Scientist: Which surface of the target, a malate dehydrogenase sequence from Agaricomycetidae, does this minibinder cover?

Colleague: A largely hydrophobic patch made of strands and an adjoining helix, with polar residues around its rim. The structures and binding outcomes here are all computed, not measured.

Scientist: The target reads: MFARSAVAVLGAGGGIGQPLSLLLKSDHLVTGLSLYDIRGAPGVAADVSHVDTASEVNGYAADQLDEALQGANVVVIPAGVPASLE

The starting binder reads: SPALRRPPITIHVGPDRIRVRIRPGRASLRDLRLARRIVRIARRVLGNENTPVIIRLLTEAEEAQ

Predicted complex (target, then binder):
Amino acid sequence: MFARSAVAVLGAGGGIGQPLSLLLKSDHLVTGLSLYDIRGAPGVAADVSHVDTASEVNGYAADQLDEALQGANVVVIPAGVPASLE
Amino acid sequence: SPALRRPPITIHVGPDRIRVRIRPGRASLRDLRLARRIVRIARRVLGNENTPVIIRLLTEAEEAQ
């Protein structure tokens, strides 16, 4: 509770975003993982939720960007995501 | 005034393949460790552990763009 390492991935449904999300869920330093894209992020979240680490993962739809970023310490943005979303 | 503390830090991995942005405010040592770990992960995803990185501090004007 006191030590948070929450990461948001913008573009989680893309070809770079999906393996990023998997490796981030697999990393013990990451305690929370928010996955966002215009398409596919909830599915990616469901897929990587099967990785047996304590971190919480949530997927966010296109209209939920503010929710995806809430509480994030670090944001990861693969190419192709507009800078205005950051 | 929080606006005077620190601009966000953006780490560009590959020319612009992956950006790692530390949110504005005071970056804790934990956030810096987290960002370093994430850059390592990003390099693995790109298939090259020697992928160059460029660290940028964004000003208020640059953030508005």

How do they meet?

Colleague: The binder's second strand pairs with the target strand around Val75 and Ile77, while its second helix lies across target Val7, Leu20, Leu23 and Leu29.

Scientist: Does the design with D16E+V20I+R37K retain, exceed or fall short of the starting binder's binding?

Colleague: It is predicted to retain it, so the starting binder stays. Lys37, in the binder's second helix, keeps arginine's salt bridge to target Asp27, as another long cation can. Binder positions 16 and 20 remain marginal contacts.

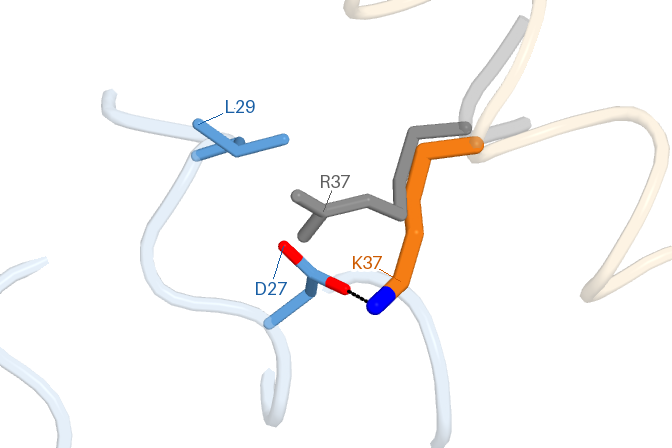
R37K beside target Asp27 and Leu29, with the old side chain gray, the new one orange and target residues blue. Dashes in these pictures mark polar contacts in a single prediction; the text counts only contacts that most of the models share.

Scientist: Does the binder bind better with R23W+L34I+V45A?

Colleague: No, the prediction is worse. Tryptophan loses the hydrogen bonds that the binder's loop residue Arg23 makes to the backbone of target Leu69, Ala72 and Asn73. On the helix, Ile34 keeps only target Leu29, and little Ala45 only target Leu20. Any of these losses could matter.

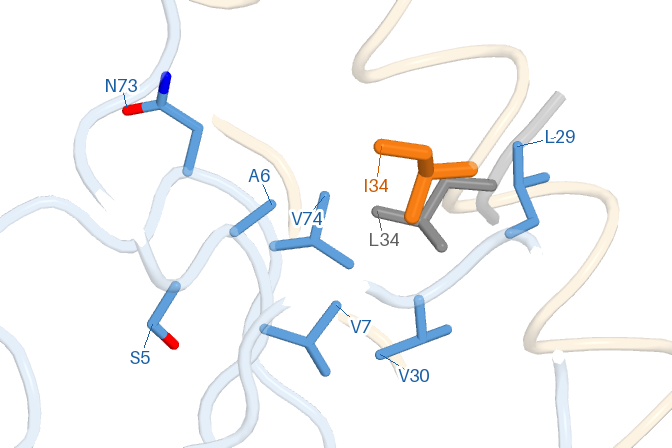
L34I near target Ser5, Val7, Leu29 and Val74.

Scientist: Does R21V+I41M+A42W hurt binding?

Colleague: Yes, badly, in the prediction. Binder Val21 preserves strand pairing but cannot form arginine's salt bridge to target Glu86, and Met41 loses target Leu23. Trp42 reaches the target helix, but binder Ile18 and Leu34 lose contacts, perhaps because its bulk crowds the interface.

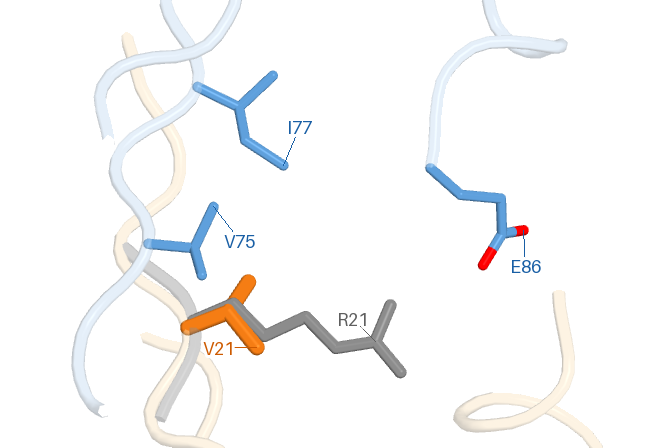
R21V near target Val75, Ile77 and Glu86.

Scientist: How does I18L+R19K+I22L compare with the best design so far?

Colleague: It is predicted to fall short. All three sit in the binder's pairing strand. Leu18 trades target Ile16 and Leu20 for Val76 and Pro78, while Lys19 keeps the salt bridge but loses side-chain contact with target Ile77. Leu22 stays peripheral. Even conservative substitutions can redirect packing.

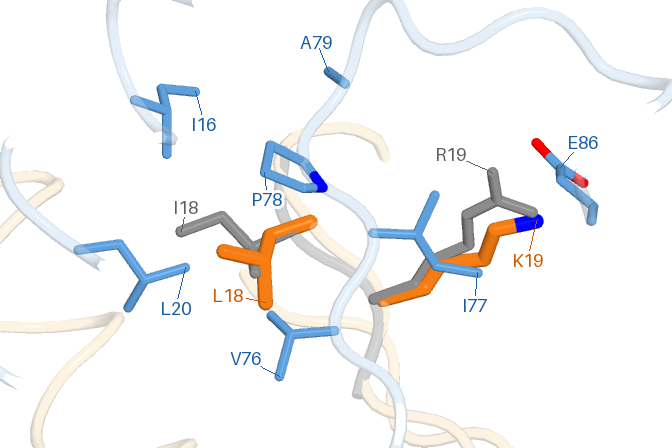
I18L and R19K near target Ile16, Leu20, Ile77 and Glu86.

Scientist: Is binding better with D16V+R33W+R44I?

Colleague: No, it is computed to be worse. The binder's loop residue Val16 gains target Pro78, but neighboring backbone hydrogen bonds change partners and binder Ile18 leaves the target helix. Trp33 and Ile44 merely keep the arginines' partners, target Leu29 and Leu23.

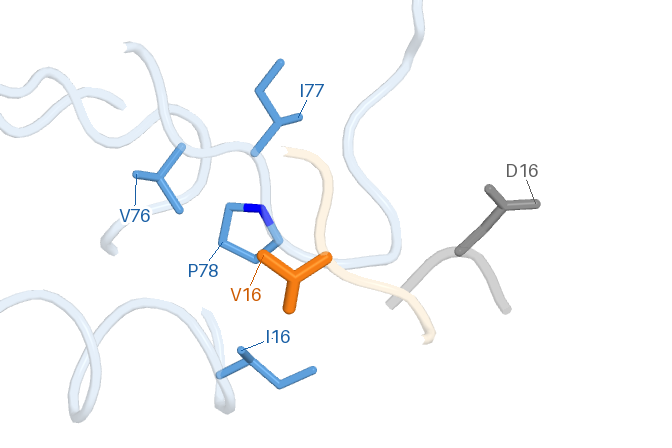
D16V near target Ile77 and Pro78, with the old binder laid onto the new pose.

Scientist: Does R19F+R23Y+D31A do harm?

Colleague: Yes, predicted binding drops. Each substitution removes a polar link: Phe19 loses the salt bridge to target Glu86, Tyr23 the hydrogen bonds to the target backbone, and Ala31 the hydrogen bond to target Asn73. Aromatic contact apparently does not compensate.

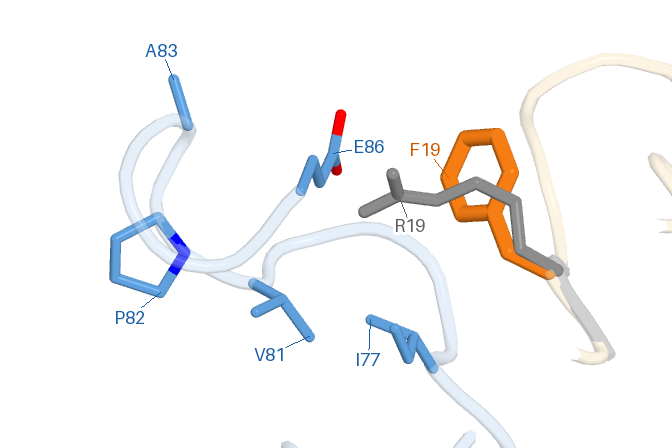
R19F near target Ile77 and Glu86.

Scientist: Does R23Q+R30Y+R44G match the best design so far?

Colleague: It falls short in the model. Binder Gln23 keeps the backbone bond to target Asn73 but lacks arginine's reach to Leu69 and Ala72. Tyr30 gains a hydrogen bond to target Ser5, while Gly44 gives up target Leu23 and may loosen the binder's helix.

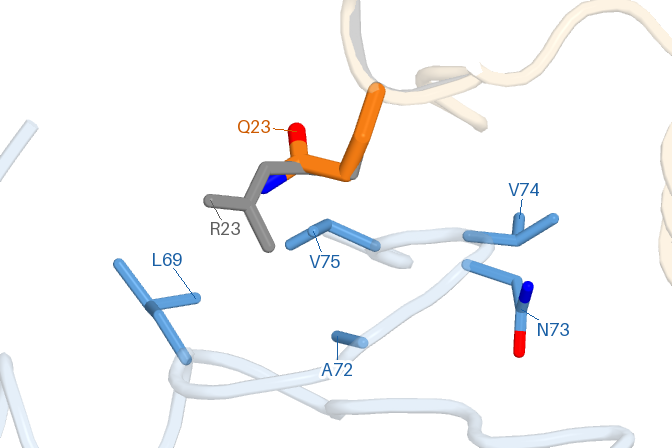
R23Q near target Leu69, Ala72, Asn73 and Val75.

Scientist: Does I18R+R30I+I38K improve binding?

Colleague: No, the prediction is far worse, with no reliable placement of the binder. In the starting complex, binder Ile18 meets target Ile16 and Leu20, and Ile38 meets target Val7, Val74 and Val76. Burying charges there is probably costly, though Ile30's part cannot be separated.

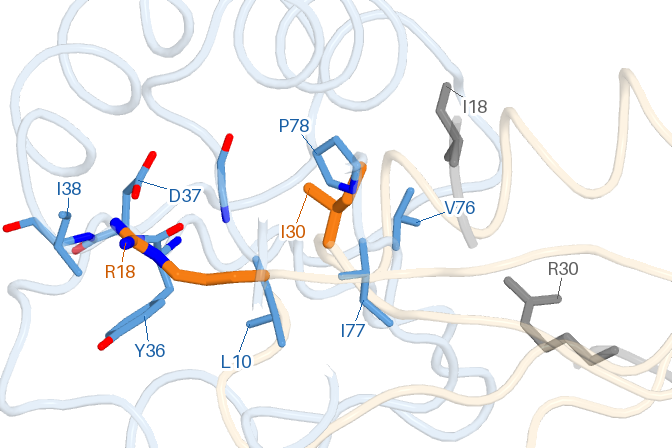
I18R and R30I, with the variant laid onto the earlier pose and target Val76, Ile77 and Pro78 among the residues drawn.

Scientist: Does I18F+R30A+R37H hurt?

Colleague: Yes, modelled binding weakens. Binder Phe18 keeps isoleucine's partners and adds target Pro78, but binder Val45 loses target Ile16. Ala30 lets go of target Ala3, and His37 offers target Asp27 a hydrogen bond in place of a salt bridge. No single cause stands out.

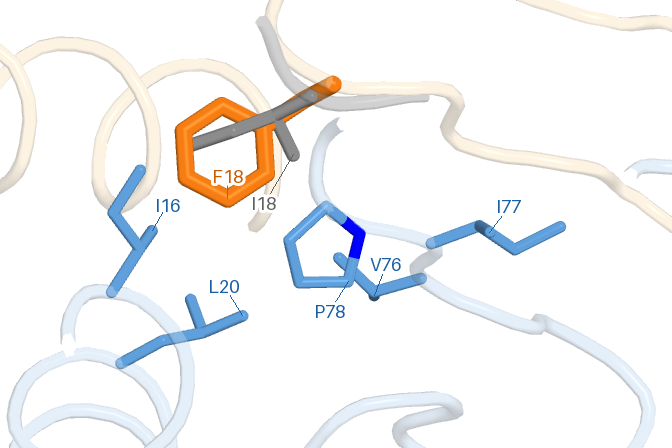
I18F near target Ile16, Leu20 and Pro78.

Scientist: Where does L34I+I38W+R44F stand against the best design so far?

Colleague: It is predicted to fall short. Binder Trp38 reaches target Leu24 and Val30, Ile34 loses target Val7 and Leu29, and Phe44 stays on target Leu23. The binder moves and its Ile18 leaves the target helix, suggesting that tryptophan is too large for isoleucine's place.

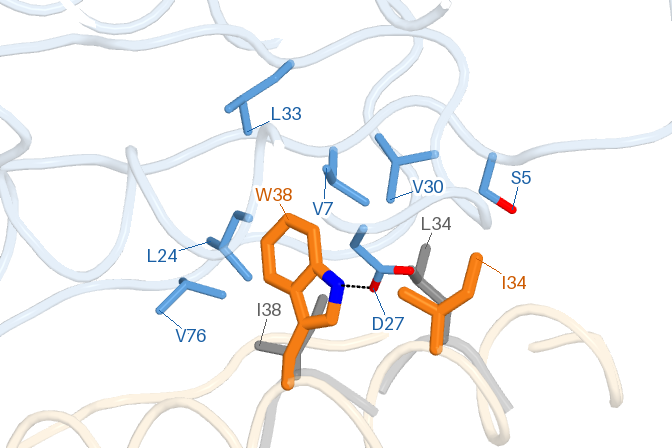
I38W and L34I near target Ser5, Val7, Leu24, Val30 and Val76.

Scientist: Does the binder do better with R23G+I38Y+R44M?

Colleague: No, predicted binding is worse. Binder Gly23 loses all of arginine's contacts, and Met44 only grazes target Leu23. Tyr38 hydrogen-bonds to target Ser5 but gives up Val76. Again a large ring at this position accompanies a repositioned binder, now with its Ile9 bonding to target Asn73.

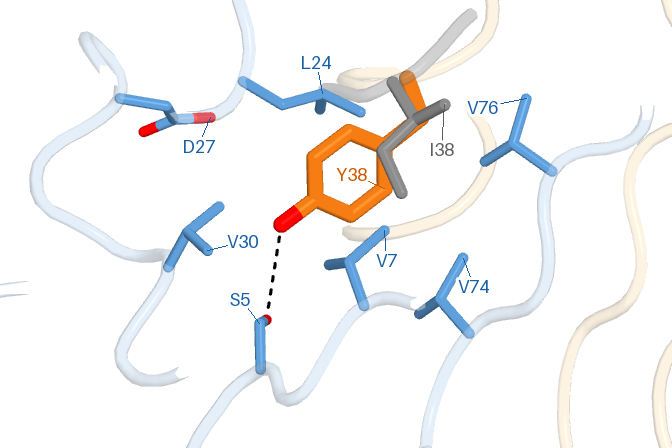
I38Y near target Ser5, Val7, Leu24 and Val74.

Scientist: Is R21K+R23N+V45E harmful?

Colleague: Yes, severely so in the prediction. Binder Lys21 keeps the strand pairing but misses target Glu86, and short Asn23 loses the loop's hydrogen bonds. Glu45 brings a charge to the hydrophobic target helix, losing Ile16 and Leu20, which is plausibly expensive.

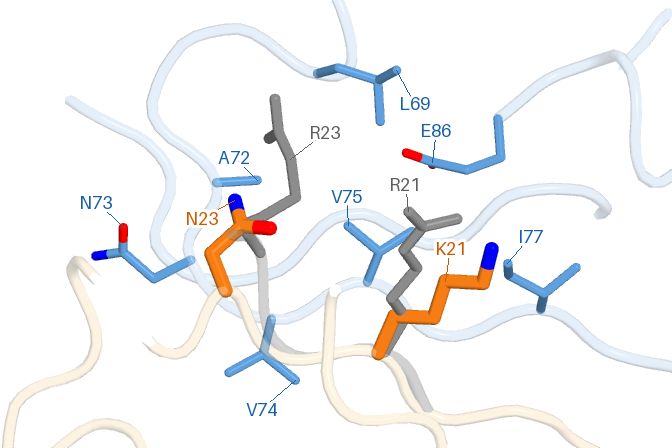
R21K and R23N near target Asn73, Val75, Ile77 and Glu86.

Scientist: Does R19G+V20P+R30D retain the binding of the best design so far?

Colleague: It is computed to fall far short. None of the three new residues holds onto the target, and the binder settles differently. Glycine is very flexible and proline lacks a backbone NH, so together they probably undermine the binder's pairing strand.

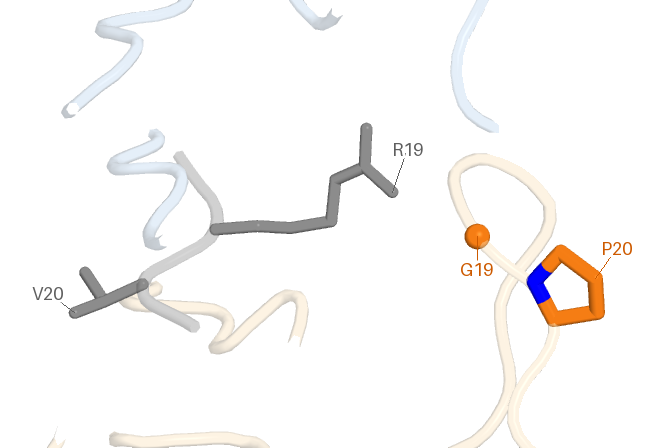
R19G and V20P, with the old binder laid onto the new pose and no target residue close enough to draw.

Scientist: Does the binder bind better with I18Y+R21K+I22V?

Colleague: Yes, far better by prediction, making this the best design so far. Yet none of the three keeps a stable target contact. The second strand leaves the interface and the first takes over, with binder Pro7, Pro8 and Ile9 against target Val75, Asn73 and Val74. The substitutions may favor this arrangement indirectly, but the contacts do not show which is responsible.

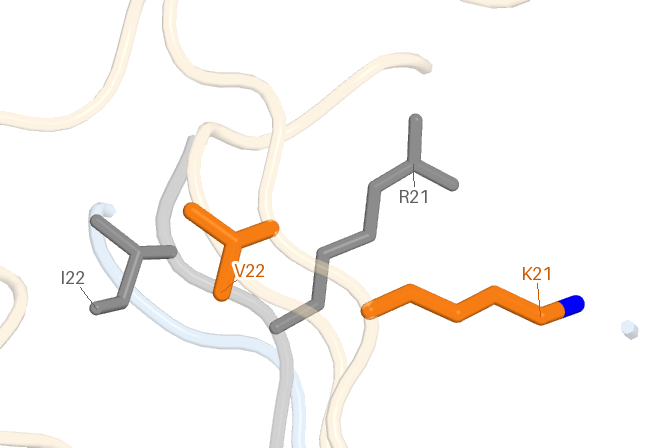
R21K and I22V, with the old binder laid onto the new pose and no target residue close enough to draw.

Scientist: On that new design, does L4S+R30K+R33Q hurt?

Colleague: No, predicted binding is essentially unchanged, and the substitutions are not kept. Ser4, in the binder's first helix, exchanges faint hydrophobic contacts for a hydrogen bond to target Asp66. Lys30 still meets target Ala3, and Gln33 remains peripheral.

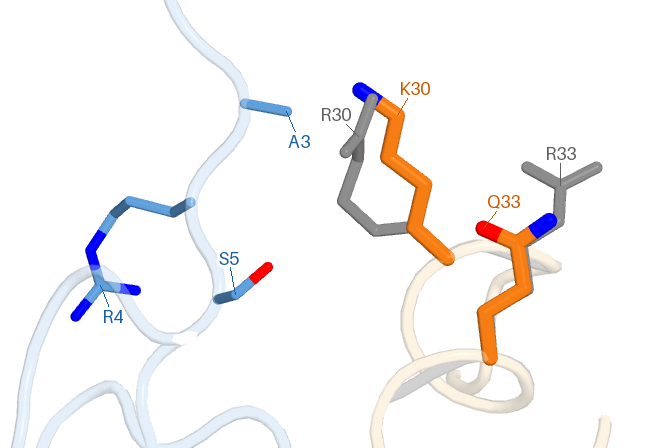
R30K and R33Q near target Ala3, Arg4 and Ser5.

Scientist: Does T10I+H12F+R37S exceed the best design so far?

Colleague: It is only predicted to match it, so these are dropped too. On the binder's first strand, Ile10 adds target Val75, and Phe12 keeps histidine's partners, target Ile77 and Glu86. Ser37 hydrogen-bonds to target Asp27 but loses the salt bridge and Leu29. Gains and losses may cancel.

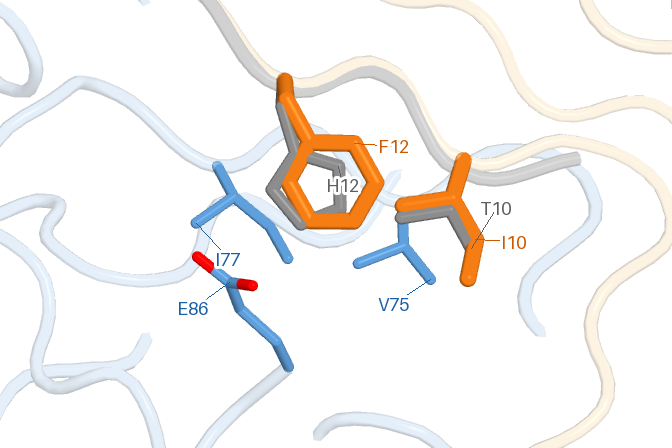
H12F and T10I near target Val75, Ile77 and Glu86.

Scientist: Is binding better with P7V+T10V+Y18I?

Colleague: Yes, it is predicted to be better, and this becomes the best design so far. Binder Val7 adds target Val74 to proline's contact with Val75. Val10 keeps threonine's branched shape without the hydroxyl, which plausibly suits target Ile77. The binder's N-terminus also gains target Leu65, Asp66 and Leu69. The restored Ile18 stays off the target, so tyrosine is not needed to maintain this arrangement.

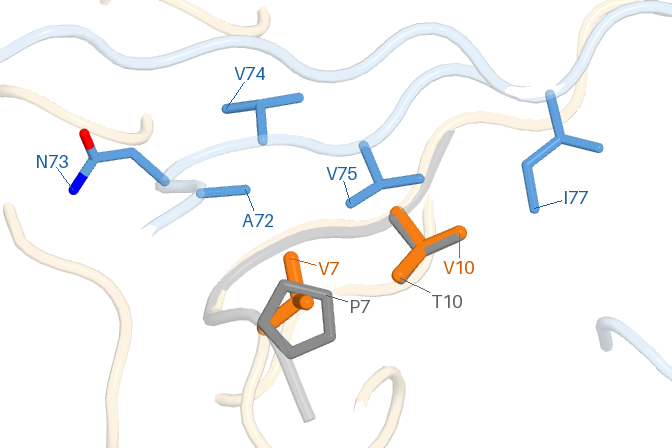
P7V and T10V near target Val74, Val75 and Ile77.

Scientist: Does A3V+L4K+V10P hurt that design?

Colleague: Yes, predicted binding falls sharply. The binder moves, its positions 3 and 4 lose target Leu69, and position 10 loses target Ile77. Proline probably disrupts the strand that now pairs with the target, and lysine is a poor match for leucine's hydrophobic site.

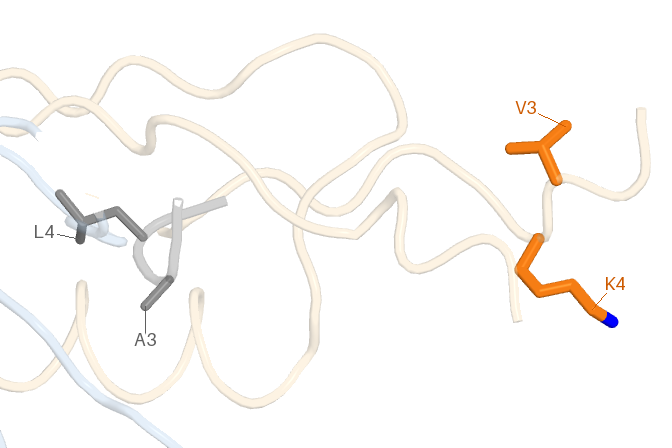
L4K and A3V, with the old binder laid onto the new pose and no target residue close enough to draw.

Scientist: How does L4Y+I9S+I11F compare with the best design so far?

Colleague: It falls far short in the prediction. Binder Ile9 and Ile11 supply backbone bonds to target Val75 and Ile77 and cover Val74 and Val76. These contacts vanish as the binder repositions, along with those of binder position 4. Serine may be too small and polar, and the rings too bulky.

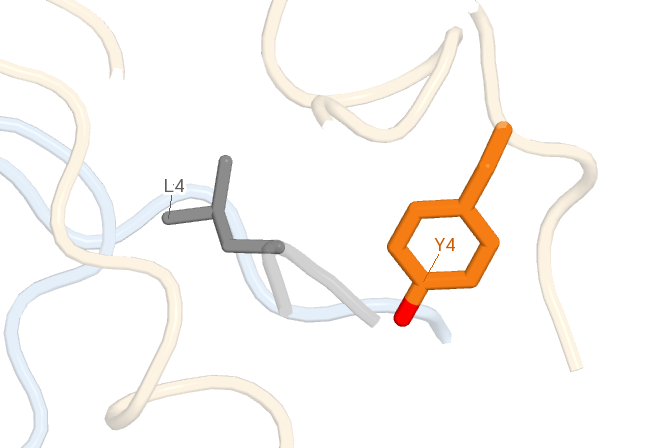
L4Y, with the old binder laid onto the new pose and no target residue close enough to draw.

Scientist: Which design is best overall?

Colleague: The one carrying P7V+T10V+R21K+I22V relative to the start. It is predicted to bind far better, with a confidently modelled interface. Its sequence is: SPALRRVPIVIHVGPDRIRVKVRPGRASLRDLRLARRIVRIARRVLGNENTPVIIRLLTEAEEAQ

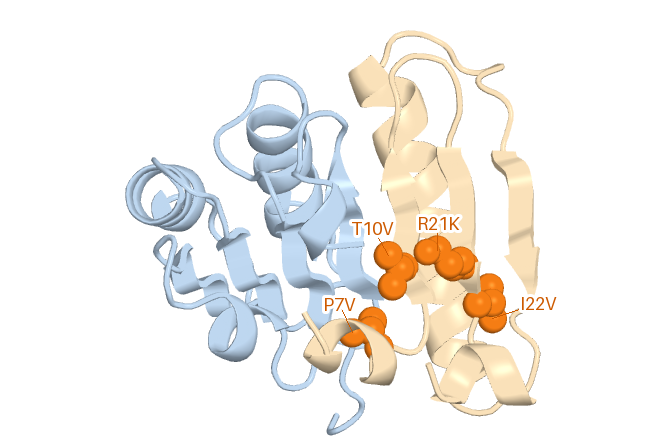
The final complex, with the target pale blue, the binder pale orange and side chains that differ from the start as orange spheres.

Scientist: So what does this target want from a binder?

Colleague: The predictions favor a strand that pairs with the backbone of target Val75, Ile77 and Ala79 and covers the adjoining side chains with branched hydrophobic residues. Here that means binder Ile9, Val10, Ile11 and Val13, with Val7 leading in. Binder Ala3 and Leu4 extend the cover to target Leu69, though serine is tolerated at position 4 in one design.

They also favor medium-sized aliphatic residues along the helix: binder Leu34 and Ile38 against target Val7 and Val74, and Ile41 and Val45 against the target helix. At the rim, binder Asp31 hydrogen-bonds to target Asn73, and Arg37 pairs with target Asp27, where lysine also serves. When the second strand does the pairing, every design replacing binder Arg23 fares worse.

The predictions argue against proline or glycine in the pairing strand, charges at binder positions 38 and 45, and large rings at 38. Because these substitutions come in groups, each preference is an inference.